Mutating a nanobody against a PucR helix-turn-helix protein

The target is a PucR C-terminal helix-turn-helix domain-containing protein from an unclassified Streptomyces: MCAARQRLFAALTSEETFQRCDLEHLAAAARWPLPQSVQAVVSRDIRASIHVPNGCRVLRQVSMDRVRVLVAESESGPGRNAATALGPAFCGSPAVVGPNVPLALAGMSLRWAEHVLTELGRTAQGVHHAVDHPAGWILAHNRKVAESLAAALLEPLDACTPLRREQLEATLLAWLQWRAAPEVARALNVHPQTVRYRMRRLHALLGQALSDPDTCLALELALRSRCFPQLPHAPR

The starting binder is a 116-residue nanobody: QLQLVESGGGLVQAGGSLRLSCTASGSTIAMGWFRQGPGKEREFVAYIVWINGETYYADSVKGRFTISRDNAKNTLYLQMNSLKSEDTAVYYCAAVSFRRNGQFVWGKGTRVTVSS

This is the structural model for those sequences.
């Protein structure tokens, strides 16, 4: 049952098209009938106890750092709030609700919600709707292009250790937002002198790219597309 | 509020063709078609993601139906070829909009009848 539901979840949210007969086999094994439409919900609260609203079905996936849910609602009309109603189950962590989409687009709803969740800082609370965060859905729809952009623009960081790279990328993303060492330091919970040191390293690695507004926009898009590891103190 | 207006339905002989149109009153994330045949539940037909043009088709219509768009007119098309009697249905345009909760918007539908 659990493995069958995980396979169904993966197939429904894949970027690749699955044939209907294959999906129906997976749905039968999972005992989760295929709906006409779904809405994604994501949160960092992996211990949430989800109470399924009447007239709804949920399909969920839990990983190390997040829970992902597909909510199927009846097509009974306006006021489709079941996905939003799951928000209170995610105590102390924000929940992001993706758009309500035809089943074939479940992956879009999920990816958009995940990008928005990644962008939310530790001060975010409650339920957020991905439609209120348009940068996230642009990235969700252009994932392969965004990943290629990130590889090209961040290539100078490839020689860094994974830890150093993570630190430099997090610092760069915060700097693109705040442009001031004290604000970046507060966002990352480090000393301002650490930020100044990392920014000197970033200027040495990226050069004039950090002085060009169009390149800075491209860098921000690239950094957001990498689905950064959860930064416990990143502001939003 | 986002409004969808369908047109192009009608009576057609089996093996024939028909083109449906749907005009949206505003920007959408994705648009597409569902259909509801006599005594059946509403089923997915085809969708296009507006920003990047990716298309998705139900298996029952692949190779026979083509979804396309005209961005300047905010208009969605469904070209239906090699029509069969089982394609008889009310066809509904549907859109995912930028609005919160309940963003999945339906048109009023257009009837397609395929006679043998």
């Amino acid at each position: 049952m659990c493995a069958a539901r995980q396979r169904l979840f993966a197939a429904l949210t894949s970027e690749e098209t699955f044939q209907r007969c294959d999906l129906e086999h997976l749905a039968a094994a999972a005992r989760w009938p295929l709906p006409q439409s779904v809405q994604a919900v994501v949160s960092r609260d992996i211990r949430a106890s989800i109470h399924v609203p009447n007239g709804c079905r949920v399909l969920r996936q839990v990983s190390m750092d997040r829970v992902r849910v597909l909510v199927a609602e009846s097509e009974s009309g306006p006021g489709r709030n079941a996905a939003t109603a799951l928000g209170p189950a995610f105590c102390g962590s924000p929940a992001v609700v993706g758009p309500n989409v035809p089943l074939a687009l479940a992956g879009m709803s999920l990816r958009w919600a995940e990008h928005v969740l990644t962008e939310l800082g530790r001060t975010a609370q409650g339920v957020h709707h991905a439609v209120d965060h348009p940068a996230g859905w642009i990235l969700a729809h252009n994932r392969k292009v965004a990943e290629s952009l990130a590889a090209a623009l961040l290539e100078p960081l490839d020689a860094c250790t994974p830890l150093r790279r993570e630190q430099l990328e997090a610092t760069l993303l915060a700097w693109l937002q705040w442009r001031a060492a004290p604000e970046v330091a507060r966002a990352l919970n480090v000393h301002p002198q650490t930020v100044r040191y990392r920014m000197r390293r970033l200027h040495a690695l990226l050069g004039q790219a950090l002085s060009d507004p169009d390149t800075c926009l491209a860098l921000e898009l690239a950094l957001r597309s990498r689905c950064f590891p959860q930064l416990p103190h990143a502001p939003r | 509020q986002l409004q969808l207006v369908e047109s192009g339905g009608g009576l057609v002989q089996a093996g024939g063709s028909l083109r449906l149109s749907c005009t949206a009153s505003g920007s959408t994330i994705a648009m597409g078609w569902f259909r509801q045949g006599p005594g059946k539940e509403r089923e997915f037909v085809a969708y296009i993601v507006w920003i990047n043009g990716e298309t998705y088709y139900a298996d029952s219509v692949k190779g026979r139906f083509t979804i396309s768009r005209d961005n300047a007119k905010n208009t969605l098309y469904l070209q239906m070829n090699s029509l069969k009697s089982e394609d008889t249905a009310v066809y509904y345009c549907a859109a995912v909009s930028f609005r919160r909760n309940g963003q999945f918007v339906w048109g009023k539908g257009t009837r397609v009848t395929v006679s043998s």

The site spans helices, loops and strand residues. At the start, nanobody F34, F44, Y47 and Y56 gather around the target loop carrying P102, A104 and L105. Nanobody I29, V49, I51 and F98 meet a helical surface that includes target W112, W137 and H141. In the nanobody's third binding loop, CDR3, V96 rests on target V101, F104 lies against target N100 and P102, and R100 forms a salt bridge with target D132.

Numbering runs sequentially along each chain, with no antibody scheme, and residues belong to the nanobody unless marked as the target's. All structures and outcomes here are computed predictions, and no binding has been measured.

Trial 1. Is predicted binding lower or higher after V96->L/R99->G? Result: Higher, and both mutations are carried forward. The longer leucine rests on target P99, where valine reached target V101. R99 only grazes target V131, whereas glycine makes a backbone hydrogen bond to target D132. The nanobody shifts, gaining backbone bonds from N101 to target Q39 and H129 while I29 leaves target W112. A more flexible CDR3 may settle closer to the surface, though neither mutation is tested alone.

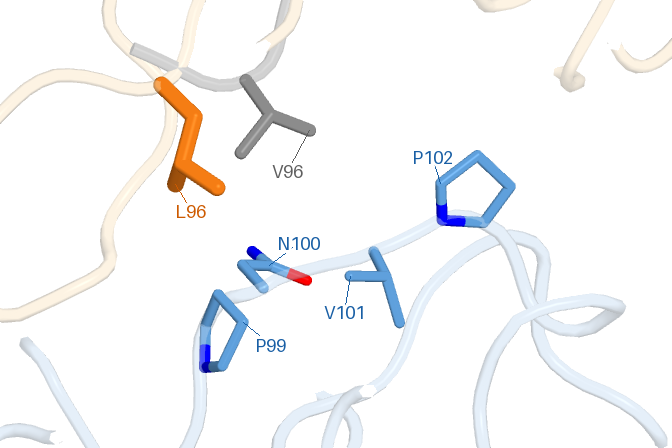
V96->L beside target P99 and V101, with the old side chain gray, the new one orange and target residues blue. Here and below, any dashes link polar atoms that lie close in one sampled model; the text counts only contacts that most of the models share.

Trial 2. After S97->A/N101->Y/F104->Y, does the modelled nanobody bind more or less avidly? Result: Far less avidly, it seems, and the variant is dropped. Beforehand, S97 brushes target V131, N101 hydrogen-bonds to target Q39 and H129, and F104 lies against target N100 and V101. The variant has no reliable placement, so its contacts are unknown. Tyrosine's bulk at 101 or its hydroxyl at 104 could disturb this close fit.

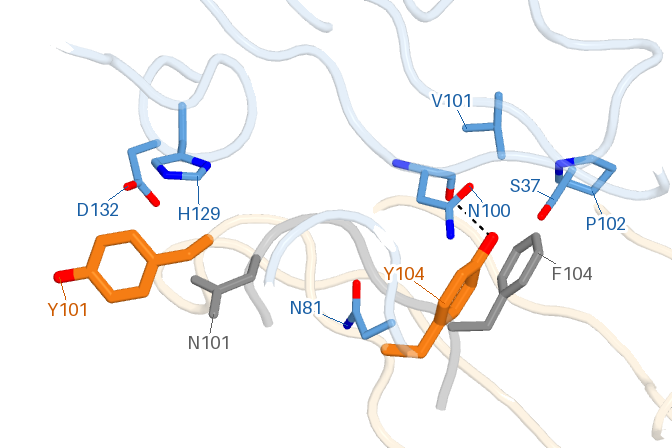
N101->Y/F104->Y near target N100, V101 and H129.

Trial 3. What happens to predicted binding when I29->W/Y56->V/G102->H is introduced? Result: Binding decreases, so the trial 1 design stands. Tryptophan spreads over target W112, P134 and W137, where isoleucine met target V131 and W137, but the short valine loses tyrosine's contact with target L105. Histidine leans on target V131 and gives up glycine's backbone bonds to target Q39 and N100. The pose shifts, and these losses plausibly outweigh the new aromatic contact.

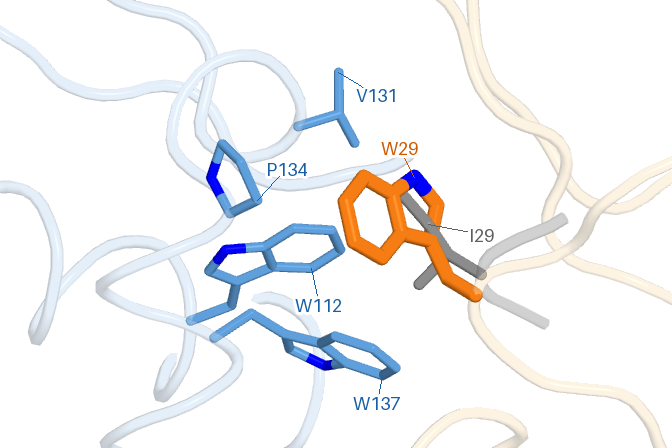
I29->W among target W112, V131, P134 and W137.

Trial 4. Hypothetically, would S97->P/F104->Y make the nanobody worse or better at binding? Result: Much worse in the prediction, and neither mutation is kept. No dependable bound structure emerges to show what becomes of F104's contact with target N100 and V101. S97 hardly meets the target, but proline restricts the backbone and could reshape CDR3. Tyrosine at 104 recurs from trial 2, which makes it a suspect without isolating it.

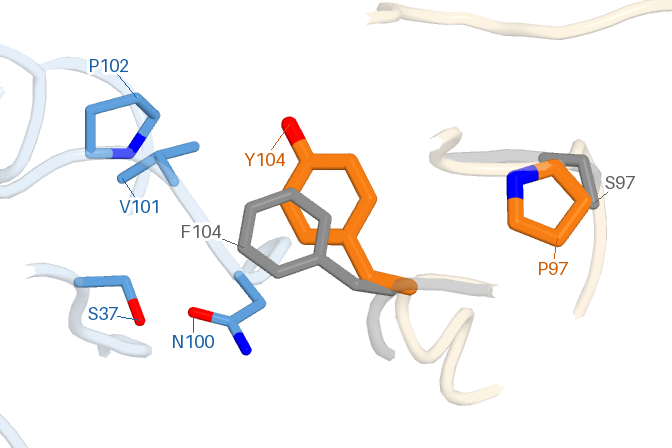
S97->P/F104->Y laid onto the earlier design's pose, near target S37, N100, V101 and P102.

Trial 5. Which better describes F98->L/Q103->G, a stronger or a weaker binder than the best design so far? Result: A far weaker one, as modelled, so it is set aside. F98 contacts target V131, while the amide-bearing Q103 hydrogen-bonds to target Q39 and N81. The variant cannot be placed with confidence. Removing both an aromatic ring and a polar side chain may leave CDR3 poorly anchored.

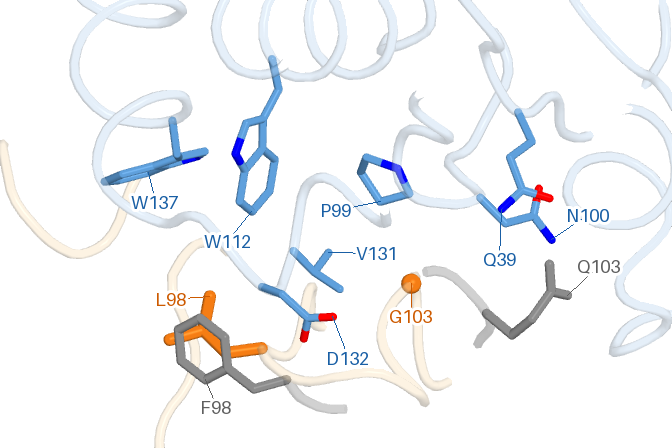
F98->L/Q103->G with target Q39, V131 and W137.

Trial 6. Is Y56->F/N101->Q expected to bind better or worse than the best design so far? Result: Better, and both mutations stay. Phenylalanine keeps the contact with target L105, suggesting that the ring suffices there. Glutamine, one carbon longer than asparagine, retains the backbone bond to target Q39 and still touches target H129, but its other hydrogen bonds move from that histidine to target N81. This exchange may explain the gain.

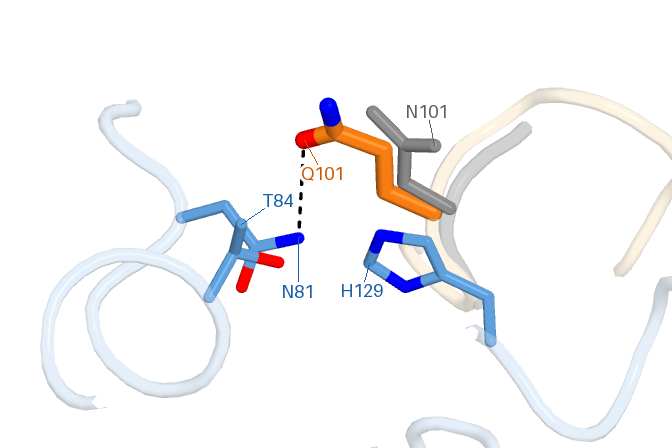
N101->Q beside target N81, T84 and H129.

Trial 7. Is computed binding lower or higher after A30->G/V49->I/Q101->G? Result: Higher, making this the best design so far. Position 30 has no lasting contact either way. The larger isoleucine meets target L105 and H141, where valine met target W137. G101 gives up target N81 but bonds through its backbone to target Q39 and H129, so a side chain appears dispensable here. Elsewhere, I29 gains target W137 and F98 gains target W112, which may outweigh the backbone bonds lost at G99 and G102.

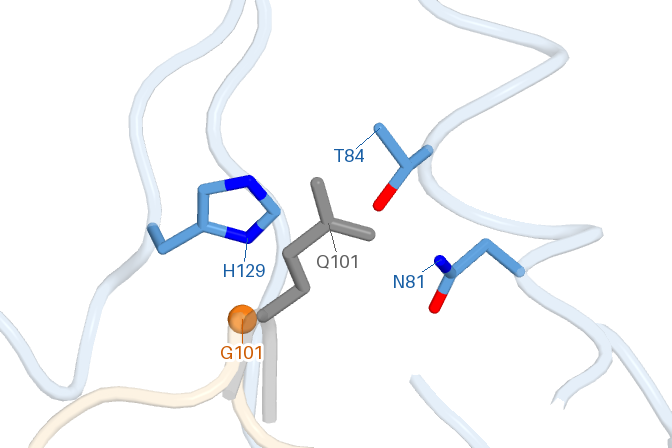
Q101->G beside target N81, T84 and H129.

Trial 8. After L96->Y/F98->W, does the nanobody bind more or less avidly? Result: Far less avidly, the prediction suggests, and the trial 7 design stands. L96 sits on target P99, and F98 fits against target W112, P134 and W137. Both replacements are bulkier and add a polar group. They may overfill these largely nonpolar spots, although the variant's position is too uncertain to show a clash.

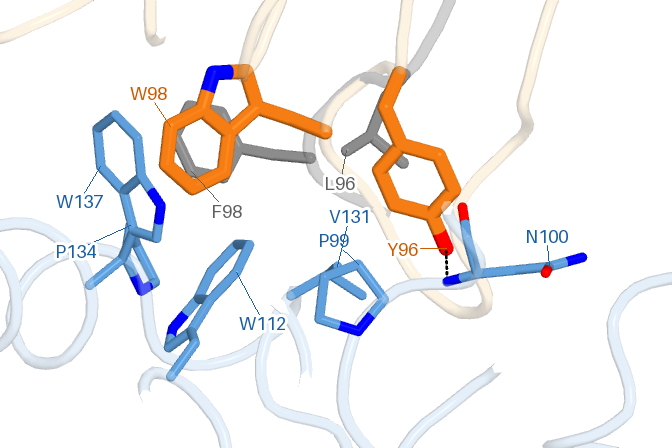
L96->Y/F98->W near target P99, W112, P134 and W137.

Trial 9. What happens to binding if G102->N/Q103->H is introduced? Result: Predicted binding decreases sharply, and the pair is discarded. G102 bonds backbone to backbone with target N100, and Q103 bonds to target Q39 and N81. No trustworthy pose remains afterward. A side chain at 102 may hinder the close backbone approach, and histidine's rigid ring may not reproduce glutamine's flexible reach.

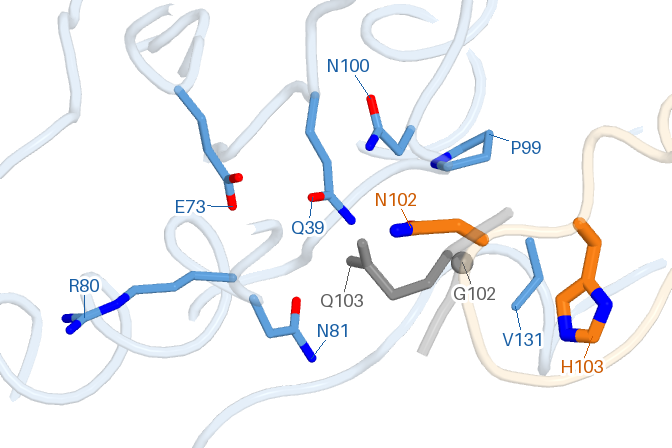
G102->N/Q103->H with target Q39, N81 and N100.

Trial 10. Would I49->S/G99->L/Q103->H make the nanobody worse or better at binding? Result: Far worse, as computed, so none is retained. The small, polar serine replaces an isoleucine lying against target L105 and H141. Leucine adds bulk where glycine skims target V131 and D132, and histidine again replaces the partner of target Q39 and N81. Without a settled pose the cause stays open, though Q103 is also lost in trials 5 and 9.

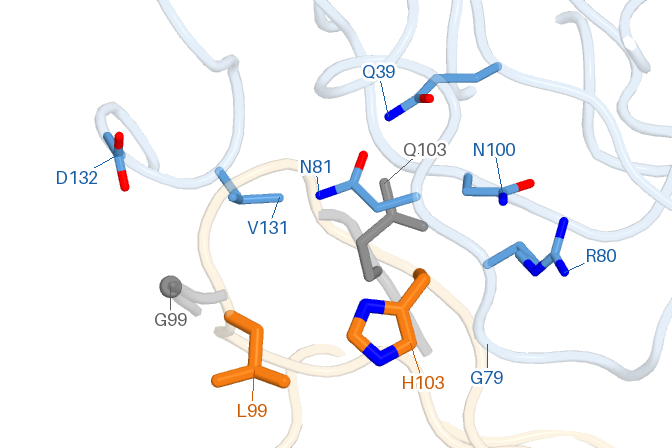
G99->L/Q103->H near target Q39, N81, V131 and D132.

Trial 11. Is N52->D/F56->Y/R100->G a stronger or a weaker binder than the best design so far? Result: A stronger one in the prediction, and all three mutations are adopted. N52 has no stable contact by now, whereas aspartate, a good acceptor, hydrogen-bonds to target H141. The restored tyrosine stays on target L105. R100 has already lost its starting salt bridge, so glycine, which just brushes target V131, probably sacrifices little. The backbone bond to target Q39 passes from G101 to G102.

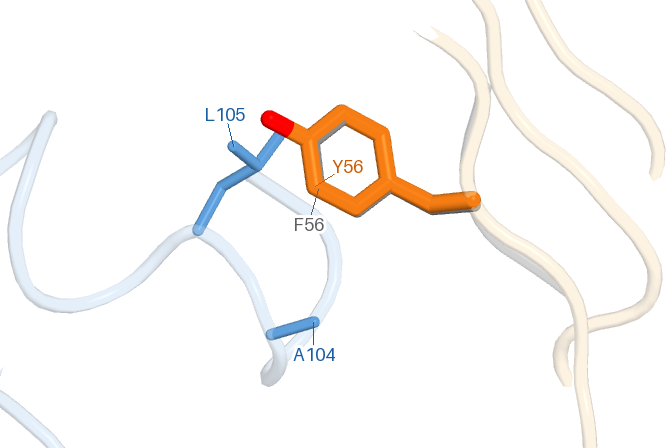
F56->Y beside target A104 and L105.

Trial 12. Does I29->N/I49->V/Y56->K bind better or worse than the best design so far? Result: Worse; predicted binding drops steeply, and the trial 11 design stands. Asparagine keeps target W112 but loses target W137, and valine no longer reaches target H141. Lysine trades the ring's contact with target L105 for a hydrogen bond to the backbone of target A104. The nanobody shifts, taking F44 and Y47 off target P102. Stripping hydrophobic surface from several positions together is a likely cause.

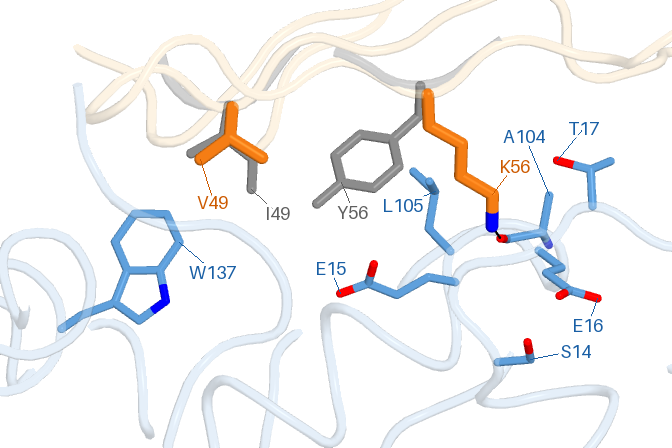
I49->V/Y56->K near target A104, L105 and W137, with the old binder laid onto the new pose.

Trial 13. Is modelled binding lower or higher after I49->W/G101->F/G102->A? Result: Lower, and the variant is left behind. Tryptophan keeps target H141 and adds target L105 and M108. Phenylalanine lies against target H129 but loses glycine's backbone bond to it. Alanine preserves the bonds to target Q39 and N100 while touching target H129 and V131. Meanwhile, F98 leaves target W112. The added packing apparently fails to repay what is lost.

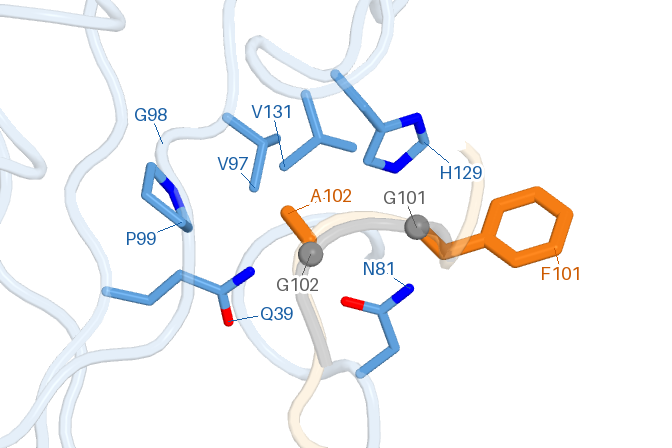
G101->F/G102->A with target Q39, H129 and V131.

Trial 14. After D52->L/G99->T/G101->N, does the nanobody bind more or less avidly? Result: Apparently neither; predicted binding looks unchanged, and the mutations are not adopted. Leucine replaces the hydrogen bond to target H141 with packing, and threonine makes no lasting contact where glycine made only faint ones. Asparagine keeps the backbone bond to target H129 and also rests against it. I49 loses target H141 while F34 gains target Q36 and S37, so gains and losses may cancel.

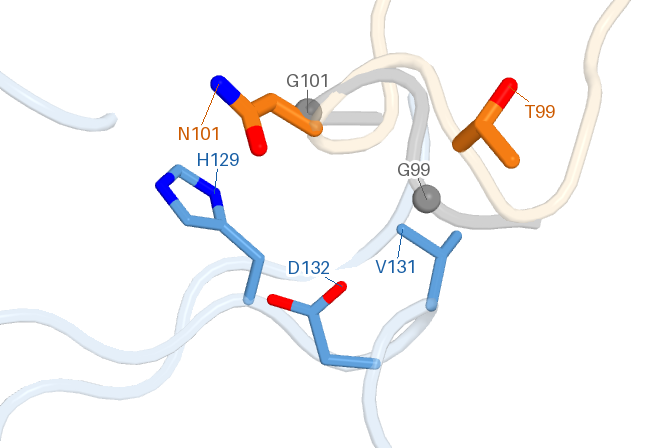
G99->T/G101->N beside target H129, V131 and D132.

Trial 15. What happens to predicted binding with S97->R/G99->S/F104->I? Result: It stays about level, and the trial 11 design remains. Arginine and serine only skim target V131, much like the residues they replace. Isoleucine holds target N100 but loses phenylalanine's contact with target V101. Elsewhere, I49 gains target L105 and G102 loses its bond to target Q39. In this combination, a nonpolar side chain without a ring seems adequate at 104.

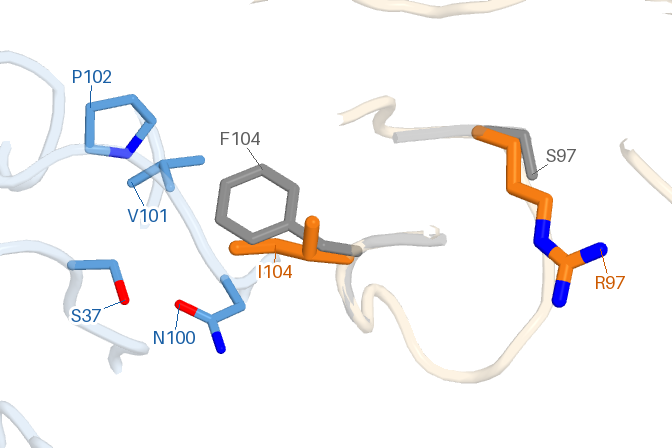
S97->R/F104->I near target S37, N100, V101 and P102.

Trial 16. Hypothetically, would I51->M/G102->V make the nanobody worse or better at binding? Result: Much worse, as modelled, and both mutations are dropped. I51 rests on target W137, and G102 makes backbone bonds to target Q39 and N100. The variant finds no convincing bound position. Branched valine may be unable to adopt glycine's backbone shape, though the more flexible methionine could also contribute.

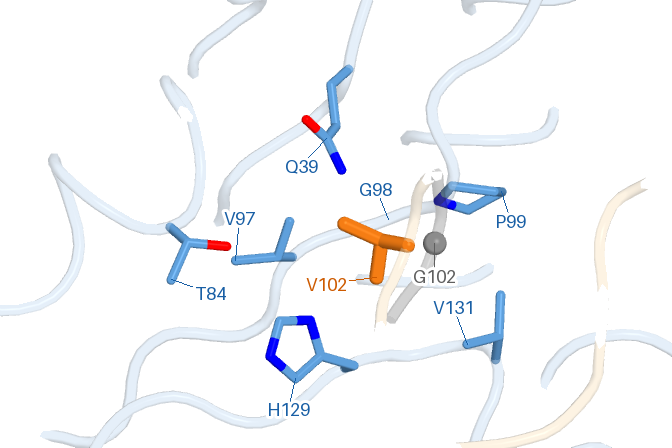
G102->V among target Q39, P99, H129 and V131.

The best design overall comes from trial 11 and carries A30->G/V49->I/N52->D/V96->L/R99->G/R100->G/N101->G. It is predicted to bind far better than the start, with a confidently modelled interface.

Its sequence is: QLQLVESGGGLVQAGGSLRLSCTASGSTIGMGWFRQGPGKEREFVAYIIWIDGETYYADSVKGRFTISRDNAKNTLYLQMNSLKSEDTAVYYCAALSFGGGGQFVWGKGTRVTVSS

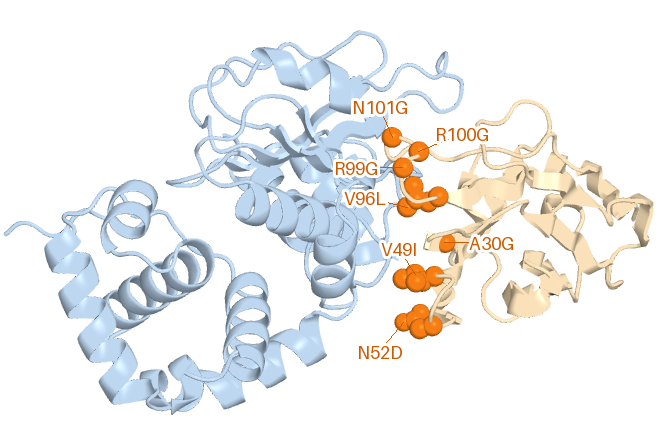
The final complex, with the target pale blue, the nanobody pale orange and side chains that differ from the start as orange spheres.

Against this target, the predictions favor a glycine-rich CDR3 that hydrogen-bonds through its backbone, from G101 to target H129 and from G102 to target Q39 and N100. Beside them, Q103 supplies an amide for target Q39 and N81. Every variant replacing G102 or Q103 fares worse, although always alongside other mutations. Position 101 also accepts asparagine or glutamine, and 99 tolerates serine or threonine.

Around this polar center, the predictions favor hydrophobic side chains. I29, I51 and F98 together cover target W112, P134 and W137, while the rings of F44, Y47 and Y56 cover target P102 and L105. L96 and F104 lie along target P99 to V101, and I49 meets target H141, with D52 adding a hydrogen bond. The combinations to avoid, by these predictions, include those that put larger aromatics at 29, 49, 96, 98 or 101, place tyrosine at 104, make 29 or 49 polar, or remove the ring at 56.